Engineer: The target is Orf2 of the putative Pseudomonas prophage PSSB64-02, possibly just one domain of it, and the binder is an antibody Fv.

Target: MTGLDPLADWNRRIDDRGSFLAEPEQHRQRLIDLARAALTEGQVCSEEFGEMLELLDCAKIWAEVELAEAEEIGLFVGRTPGEGK

Starting design: VH: EVQLVQSGAEVKKPGASVKVSCKASGYSVRVLEIHWVRQAPGQGLEWIGGIAPVFGEIKYRQKFQGRVTMTADTSTSTVYMELSSLRSEDTAVYYCARFLFISLPGTSGVASDVWGQGTLVTVSS VL: DVQVTQSPSSLSASVGDRVTITCRSSQSLQDSNGNNYLSWYLHKPGKAPQLLIYEGSSRVSGVPDRFSGSGSGTDFTLTISSLQPEDFATYYCMQGYDYPFTFGQGTKVEIK

A model of the two together, with the target as the first chain:
């Protein structure tokens, strides 16, 4: 399997705040798949894999909190514009 | 609902260090982005830096680089800001605040309506 | 660093007056999608700052209609259409476009 490096891909995507904010659960699932591939290929141990999954749960929650708090203050203009009304 | 509660006022001598705490309720600081802003007497607001524990991201304003350390203790849901080598011009009220970093299409900007109550740090004599 | 400069530094006004405060940035705060990374805060002594306006013109939920923000790119304006007793405070703009985040020097609105 040439050209695929699951851990490198995971490292590139874990800080992608935009993807977490756009689709929190879908982005989390994609990163779970990469973490699982890294485990299978021996790039990480089971303890590191568990830490990666816990981080993904936190990043998803971070995104959901960001979206909920932004909506509460009316940041999402144009759909339900709190600023205009 | 996120609430931020800071530690009490501090009086320090020049050359000492101060560690101000900011405890979050509603959500753990692990899933929040917390920034620090100060206001010296007679001055405006000055951004010091911020910490986003979930991303392992810490940013400091250059003038504080080497003197400021921000850490998070997720077990107590508390962020700390430690400022060392204190000078009289470090006398200020220090605020922690929850910052929103939204990067959705059509939405961007940094905004926060959740601030701690402020911590007065006095550096004298 | 991106610098933001407010004008005026202070002003005196009476209840009912229209107040205008400007904020000018050293570079554009507008991204490729047209969004502006500029917010306005109200700050009273002994209290934490209060967010009023984000993205240049969007009013935070619960902020009275008399507060409005306008402008784009480098030039932004906060307007208070009819000043109320609780509006006497110092106002700050802040750019969130790039680190380090920076505030304007503040505009103190005082009772005449």
């Amino acid at each position: 399997m040439t050209g695929l490096d699951p851990l490198a891909d995971w490292n590139r995507r874990i800080d992608d705040r935009g993807s977490f904010l756009a689709e929190p659960e879908q982005h989390r699932q994609r990163l779970i798949d990469l973490a699982r591939a890294a485990l299978t290929e021996g790039q990480v141990c089971s303890e590191e894999f568990g830490e990666m999954l816990e981080l993904l749960d936190c990043a998803k929650i971070w995104a959901e909190v960001e979206l909920a708090e932004a909506e509460e203050i009316g940041l999402f203009v144009g759909r339900t514009p709190g600023e205009g009304k | 609902e996120v609430q931020l509660v800071q530690s009490g006022a501090e009086v320090k001598k020049p050359g000492a260090s101060v560690k101000v705490s900011c405890k979050a309720s509603g959500y753990s600081v692990r899933v929040l982005e917390i920034h620090w802003v100060r206001q010296a007497p007679g001055q405006g607001l000055e951004w010091i830096g911020g910490i986003a524990p979930v991303f392992g991201e810490i940013k400091y304003r250059q003038k504080f680089q080497g003197r400021v350390t921000m850490t998070a203790d997720t077990s107590t849901s508390t962020v700390y800001m430690e400022l060392s080598s204190l000078r009289s011009e470090d006398t200020a009220v220090y605020y922690c605040a929850r910052f929103l970093f939204i990067s959705l299409p059509g939405t961007s900007g940094v905004a926060s309506d959740v601030w701690g109550q402020g911590t007065l740090v006095t550096v004298s004599s | 660093d991106v610098q933001v400069t407010q004008s005026p530094s202070s002003l005196s006004a009476s209840v009912g007056d229209r107040v205008t405060i400007t904020c000018r940035s050293s570079q554009s705060l507008q991204d490729s999608n047209g969004n502006n990374y500029l917010s306005w805060y109200l700050h009273k002594p002994g209290k934490a700052p209060q967010l009023l306006i984000y993205e240049g013109s969007s009013r935070v939920s619960g902020v009275p209609d008399r507060f409005s923000g306008s402008g784009s790119g480098t030039d932004f304006t906060l307007t208070i259409s009819s000043l109320q007793p609780e509006d006497f405070a110092t106002y700050y703009c802040m750019q969130g476009y790039d680190y380090p985040f920076t505030f304007g020097q503040g505009t103190k609105v005082e009772i005449k």

Where does the antibody sit?

Analyst: On a mostly helical site that includes target Arg17, Trp62, Glu66, Glu69 and Ile73 and runs into a loop at Leu75. Numbering is sequential along each chain, with no antibody scheme applied. Every structure and outcome here is computed rather than measured.

Engineer: Call the best design so far the template. The first step is heavy F99E, in CDR-H3. What happens?

Analyst: Predicted binding is weaker. Heavy Phe99 only grazes target Glu66, and the variant cannot be placed reliably, so its contacts offer no explanation. The ring may support the loop, or an acid may be unwelcome near Glu66.

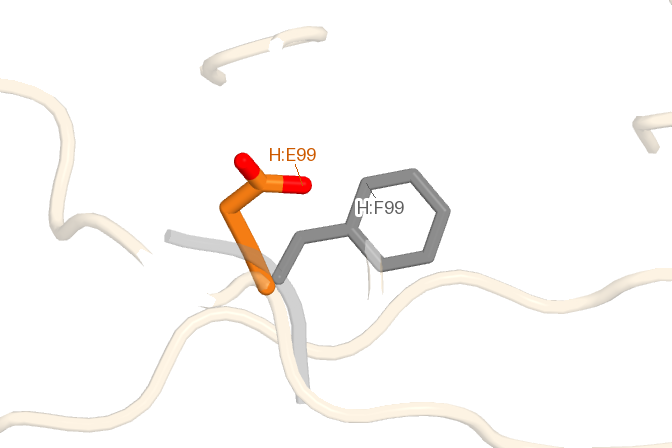
Heavy F99E overlaid on the earlier pose, with the old side chain gray and the new one orange; target residues, blue in other close-ups, are too distant to appear. Throughout, dashed lines are the polar contacts of just the one model drawn; some don't hold up in repeat predictions, and the text doesn't count them.

Engineer: What about heavy V31I + light V60F, in CDR-H1 and CDR-L2?

Analyst: The pair comes out behind in the prediction. Heavy Val31 rests against target Ile61 and Trp62, and light Val60 against target Ile73. Larger side chains might crowd these spots, but the variant has no dependable pose, and neither swap can be blamed alone.

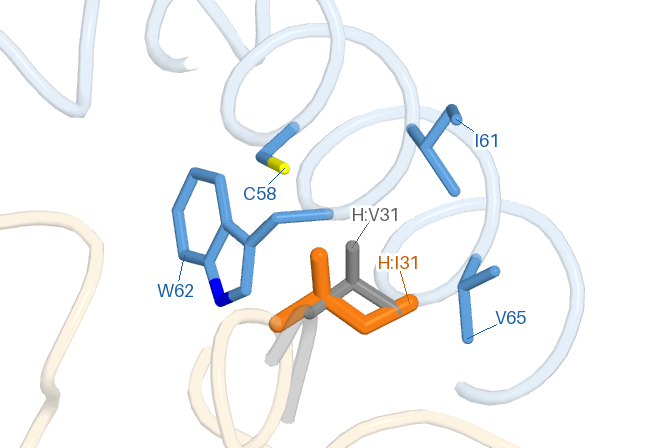
Heavy V31I with target Cys58, Ile61, Trp62 and Val65.

Engineer: And heavy R30S, in CDR-H1?

Analyst: It weakens predicted binding. Heavy Arg30 lies against target Cys58. Serine may be too short to reach, though the variant's placement is too uncertain to confirm that.

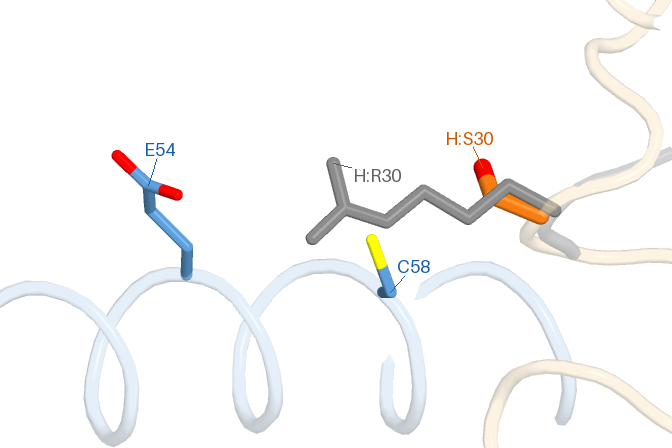
Heavy R30S with target Glu54 and Cys58.

Engineer: How does heavy F101E, in CDR-H3, fare?

Analyst: About level in the prediction, so the starting design remains the template. Either residue hydrogen-bonds to target Glu66 through its backbone, which may explain the tolerance. The glutamate adds a salt bridge to target Arg17, while light Ser61 loses its packing against target Ile73.

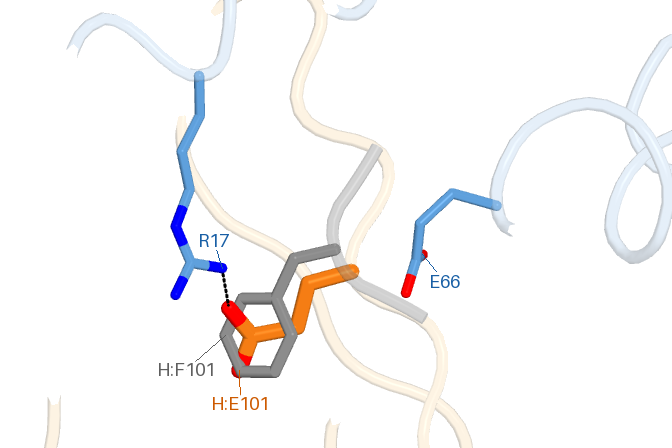
Heavy F101E with target Arg17 and Glu66.

Engineer: What does heavy A52L, in CDR-H2, do?

Analyst: Predicted binding is far stronger, and this becomes the template. The alanine hardly reaches target Arg17, whereas leucine settles against target Trp62. Heavy Tyr27 also gains contact with target Glu69, and heavy Phe55 with target Ala59. The longer nonpolar side chain probably fills a gap beside the tryptophan ring and shields it from water.

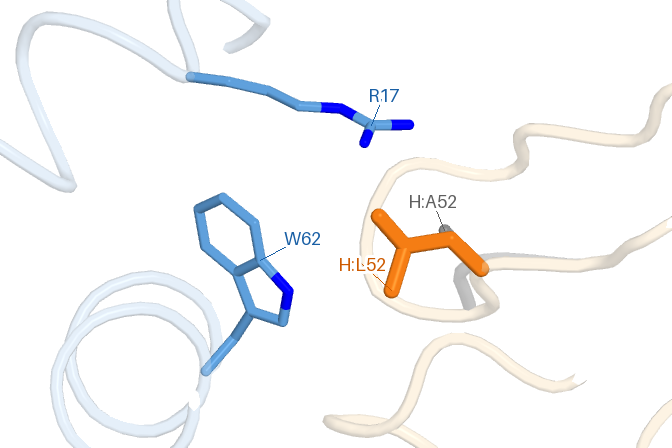
Heavy A52L with target Arg17 and Trp62.

Engineer: And heavy D113K, in CDR-H3?

Analyst: It comes out ahead in the prediction and joins heavy A52L in the template. The aspartate sits near target Glu69, acid beside acid. Lysine presumably relieves that repulsion, and it leans on target Ile73, as light Tyr54 now does too. Heavy Arg98 gains a salt bridge to target Glu66, although it and heavy Tyr27 stop packing against Glu69.

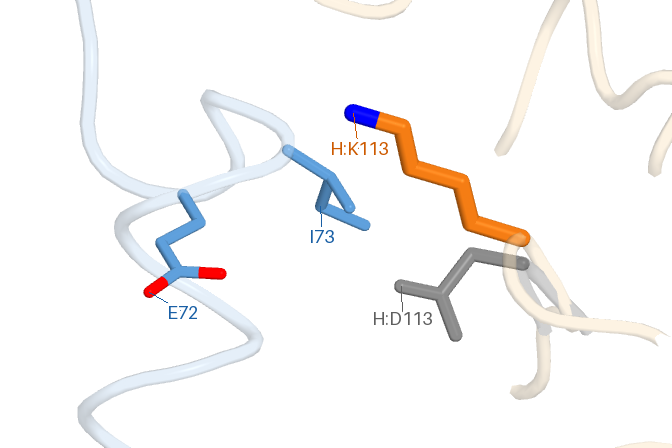
Heavy D113K with target Glu72 and Ile73.

Engineer: What about heavy T107L, in the same loop?

Analyst: Predicted binding is essentially unchanged, so the threonine stays. It touches target Leu75 and Arg79 and hydrogen-bonds to the latter, while leucine touches target Leu75 and Phe76. Trading a polar bond for nonpolar contact seems to break even.

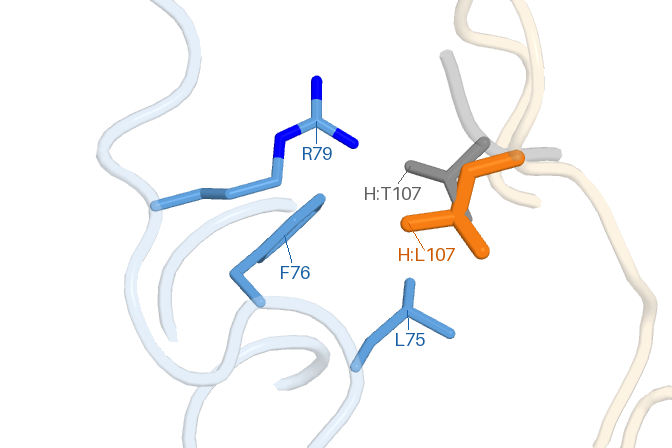
Heavy T107L with target Leu75, Phe76 and Arg79.

Engineer: How does heavy E57S, in CDR-H2, compare?

Analyst: It roughly ties with the template in the prediction and is not kept. Heavy Glu57 forms a salt bridge with target Arg17, which serine only brushes, and heavy Val31 picks up target Cys58. The bridge may be worth little, as is common where water competes for the charges.

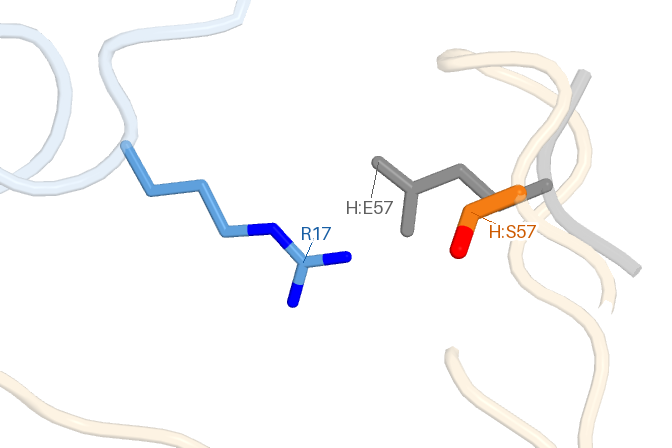
Heavy E57S with target Arg17.

Engineer: And heavy L52W?

Analyst: Predicted binding is far weaker. The new tryptophan lies against target Arg17 instead of Trp62. Heavy Val54 also loses Trp62, and light Ser61 loses a hydrogen bond to the backbone of target Ile73. The ring is probably too bulky for the space leucine fills.

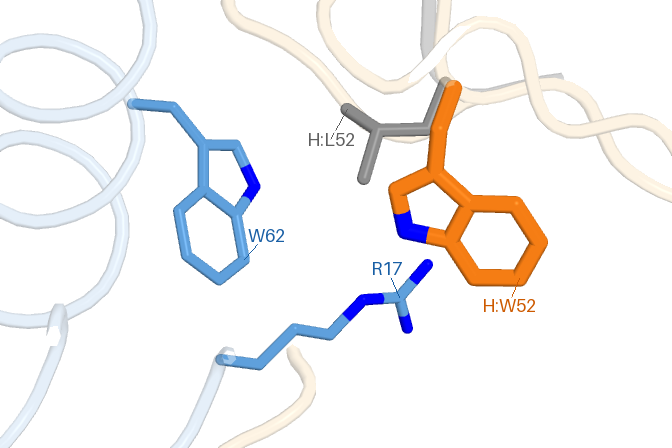
Heavy L52W with target Arg17 and Trp62.

Engineer: What comes of heavy Y27H, in CDR-H1?

Analyst: The prediction barely moves, and the template keeps tyrosine. Both rings rest on target Val65, suggesting that either can supply this contact. Elsewhere, heavy Thr107 slips off target Leu75 at no evident cost.

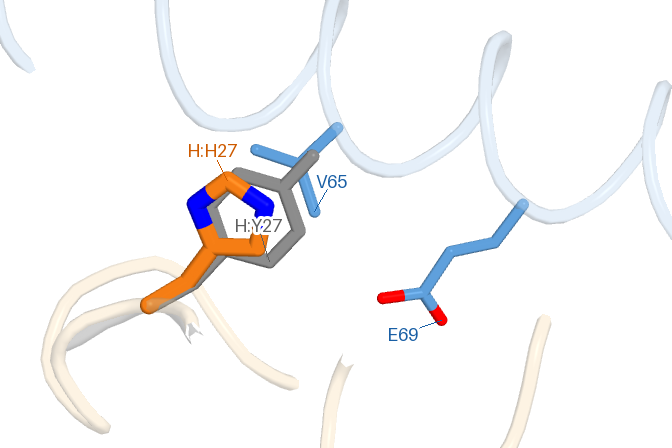
Heavy Y27H with target Val65 and Glu69.

Engineer: What about light V60W, in CDR-L2?

Analyst: That swap comes out far behind in the prediction. Tryptophan touches target Ile73 just as valine does, but the CDR-H3 contacts shift. Heavy Ile102 loses target Glu66 and Ala70, and heavy Leu104 exchanges target Ala22 for Gly18. Extra bulk here may disturb how the heavy chain sits. That would fit the earlier pair containing light V60F, though that step cannot prove it.

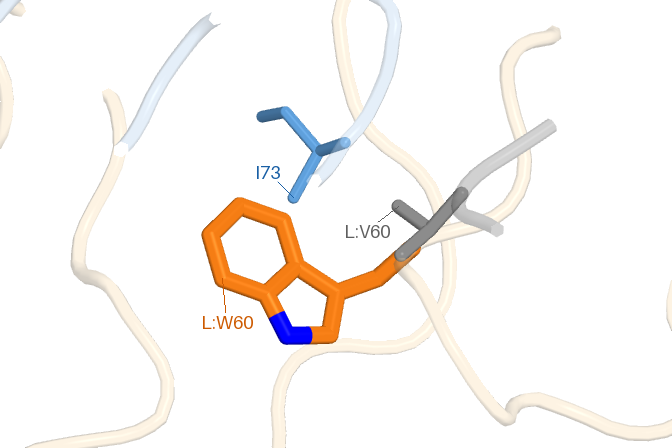
Light V60W with target Ile73.

Engineer: And next door, light S61H?

Analyst: Predicted binding stays about the same, and the swap is not kept. Serine nestles against target Ile73 and hydrogen-bonds to its backbone through both side chain and main chain. Histidine retains only the bond between the backbones, and heavy Glu33 ends up near the like-charged target Glu66. The serine side chain appears dispensable.

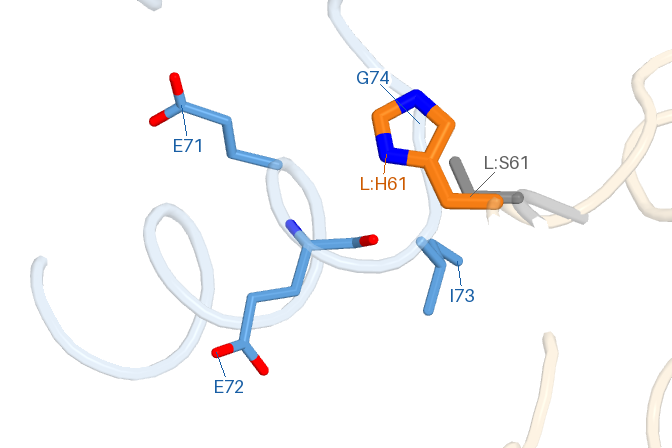
Light S61H with target Glu71, Glu72, Ile73 and Gly74.

Engineer: How about light S61R?

Analyst: It is also level in the prediction, so serine remains. Arginine keeps the main-chain bond and packing with target Ile73, and adds hydrogen bonds to the backbone of target Glu71 and Glu72. Pinning down such a flexible side chain may cost as much as those bonds return.

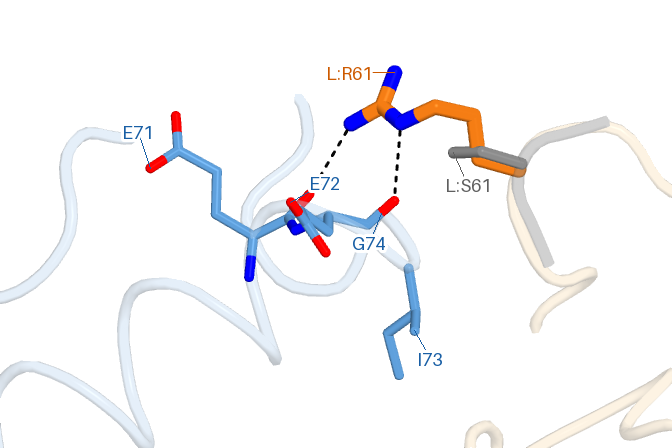
Light S61R with target Glu71, Glu72, Ile73 and Gly74.

Engineer: What happens with heavy L52D + light E55D, in CDR-H2 and CDR-L2?

Analyst: Together they make predicted binding far weaker. Heavy Asp52 forms a salt bridge with target Arg17 but gives up leucine's contact with target Trp62, and heavy Val54 loses target Cys58. Shortening light Glu55 removes its salt bridge to target Arg79, leaving no lasting contact. Losing the nonpolar fit at heavy 52 is a plausible cause given the other swaps there, but the two effects cannot be separated.

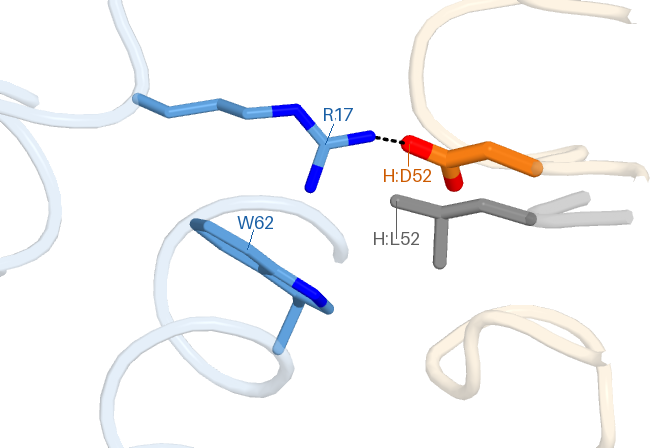
Heavy L52D with target Arg17 and Trp62.

Engineer: And heavy E33R + heavy G109L, in CDR-H1 and CDR-H3?

Analyst: This pair comes out ahead in the prediction, and both swaps enter the template. The glycine makes no consistent contact, whereas heavy Leu109 reaches target Ala70, Ile73 and Leu75. Heavy Arg33 replaces a salt bridge to target Arg17 with a like charge nearby. Meanwhile heavy Ile102 loses target Ala70, and heavy Leu104 moves from target Leu21 and Ala22 to Gly18. Covering the nonpolar patch may outweigh the awkward charge, but neither swap is tested alone.

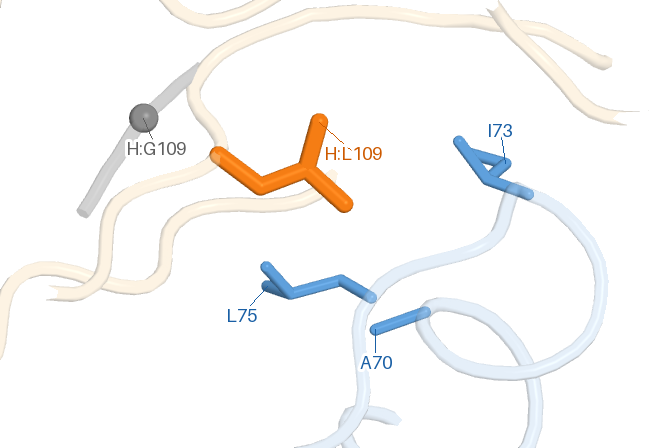
Heavy G109L with target Ala70, Ile73 and Leu75.

Engineer: Which design ranks highest overall?

Analyst: The one carrying heavy E33R + A52L + G109L + D113K, with the light chain unchanged. Its predicted binding is far stronger than the starting design's, and its interface is modelled with confidence.

Its sequence: VH: EVQLVQSGAEVKKPGASVKVSCKASGYSVRVLRIHWVRQAPGQGLEWIGGILPVFGEIKYRQKFQGRVTMTADTSTSTVYMELSSLRSEDTAVYYCARFLFISLPGTSLVASKVWGQGTLVTVSS VL: DVQVTQSPSSLSASVGDRVTITCRSSQSLQDSNGNNYLSWYLHKPGKAPQLLIYEGSSRVSGVPDRFSGSGSGTDFTLTISSLQPEDFATYYCMQGYDYPFTFGQGTKVEIK

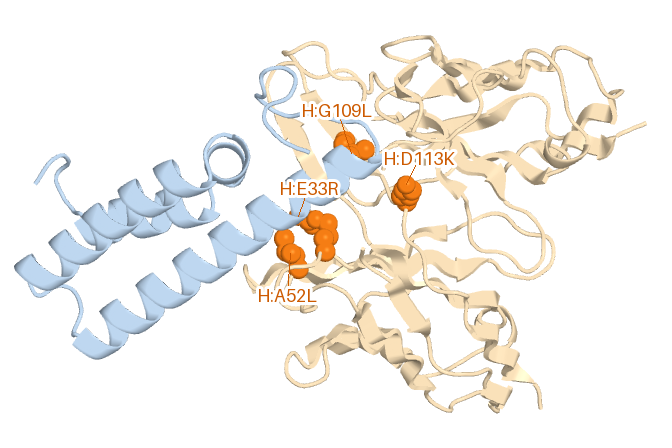
The whole final complex, with the target pale blue, the binder pale orange and side chains that differ from the start as orange spheres.

Engineer: So what does this target want from a binder?

Analyst: The predictions favor well-fitted nonpolar cover over two patches. Around target Trp62, that means a medium-sized side chain, leucine, at heavy 52, alongside heavy Val31, Val54 and Phe55. Around target Ile73 and Leu75, it means light Tyr54, a compact light Val60 and probably heavy Leu109, whose benefit is seen only together with heavy Arg33.

Near target Glu66 and Glu69, they favor positive charge: heavy Arg98 bridges both acids, and lysine outranks aspartate at heavy 113. They also favor keeping heavy Arg30 and Phe99, and avoiding a large ring at heavy 52 or light 60, an acid at heavy 99 and probably one at heavy 52. Heavy 27, 57, 101 and 107 and light 61 tolerate the swaps tried, and extra salt bridges to target Arg17 bring no predicted gain.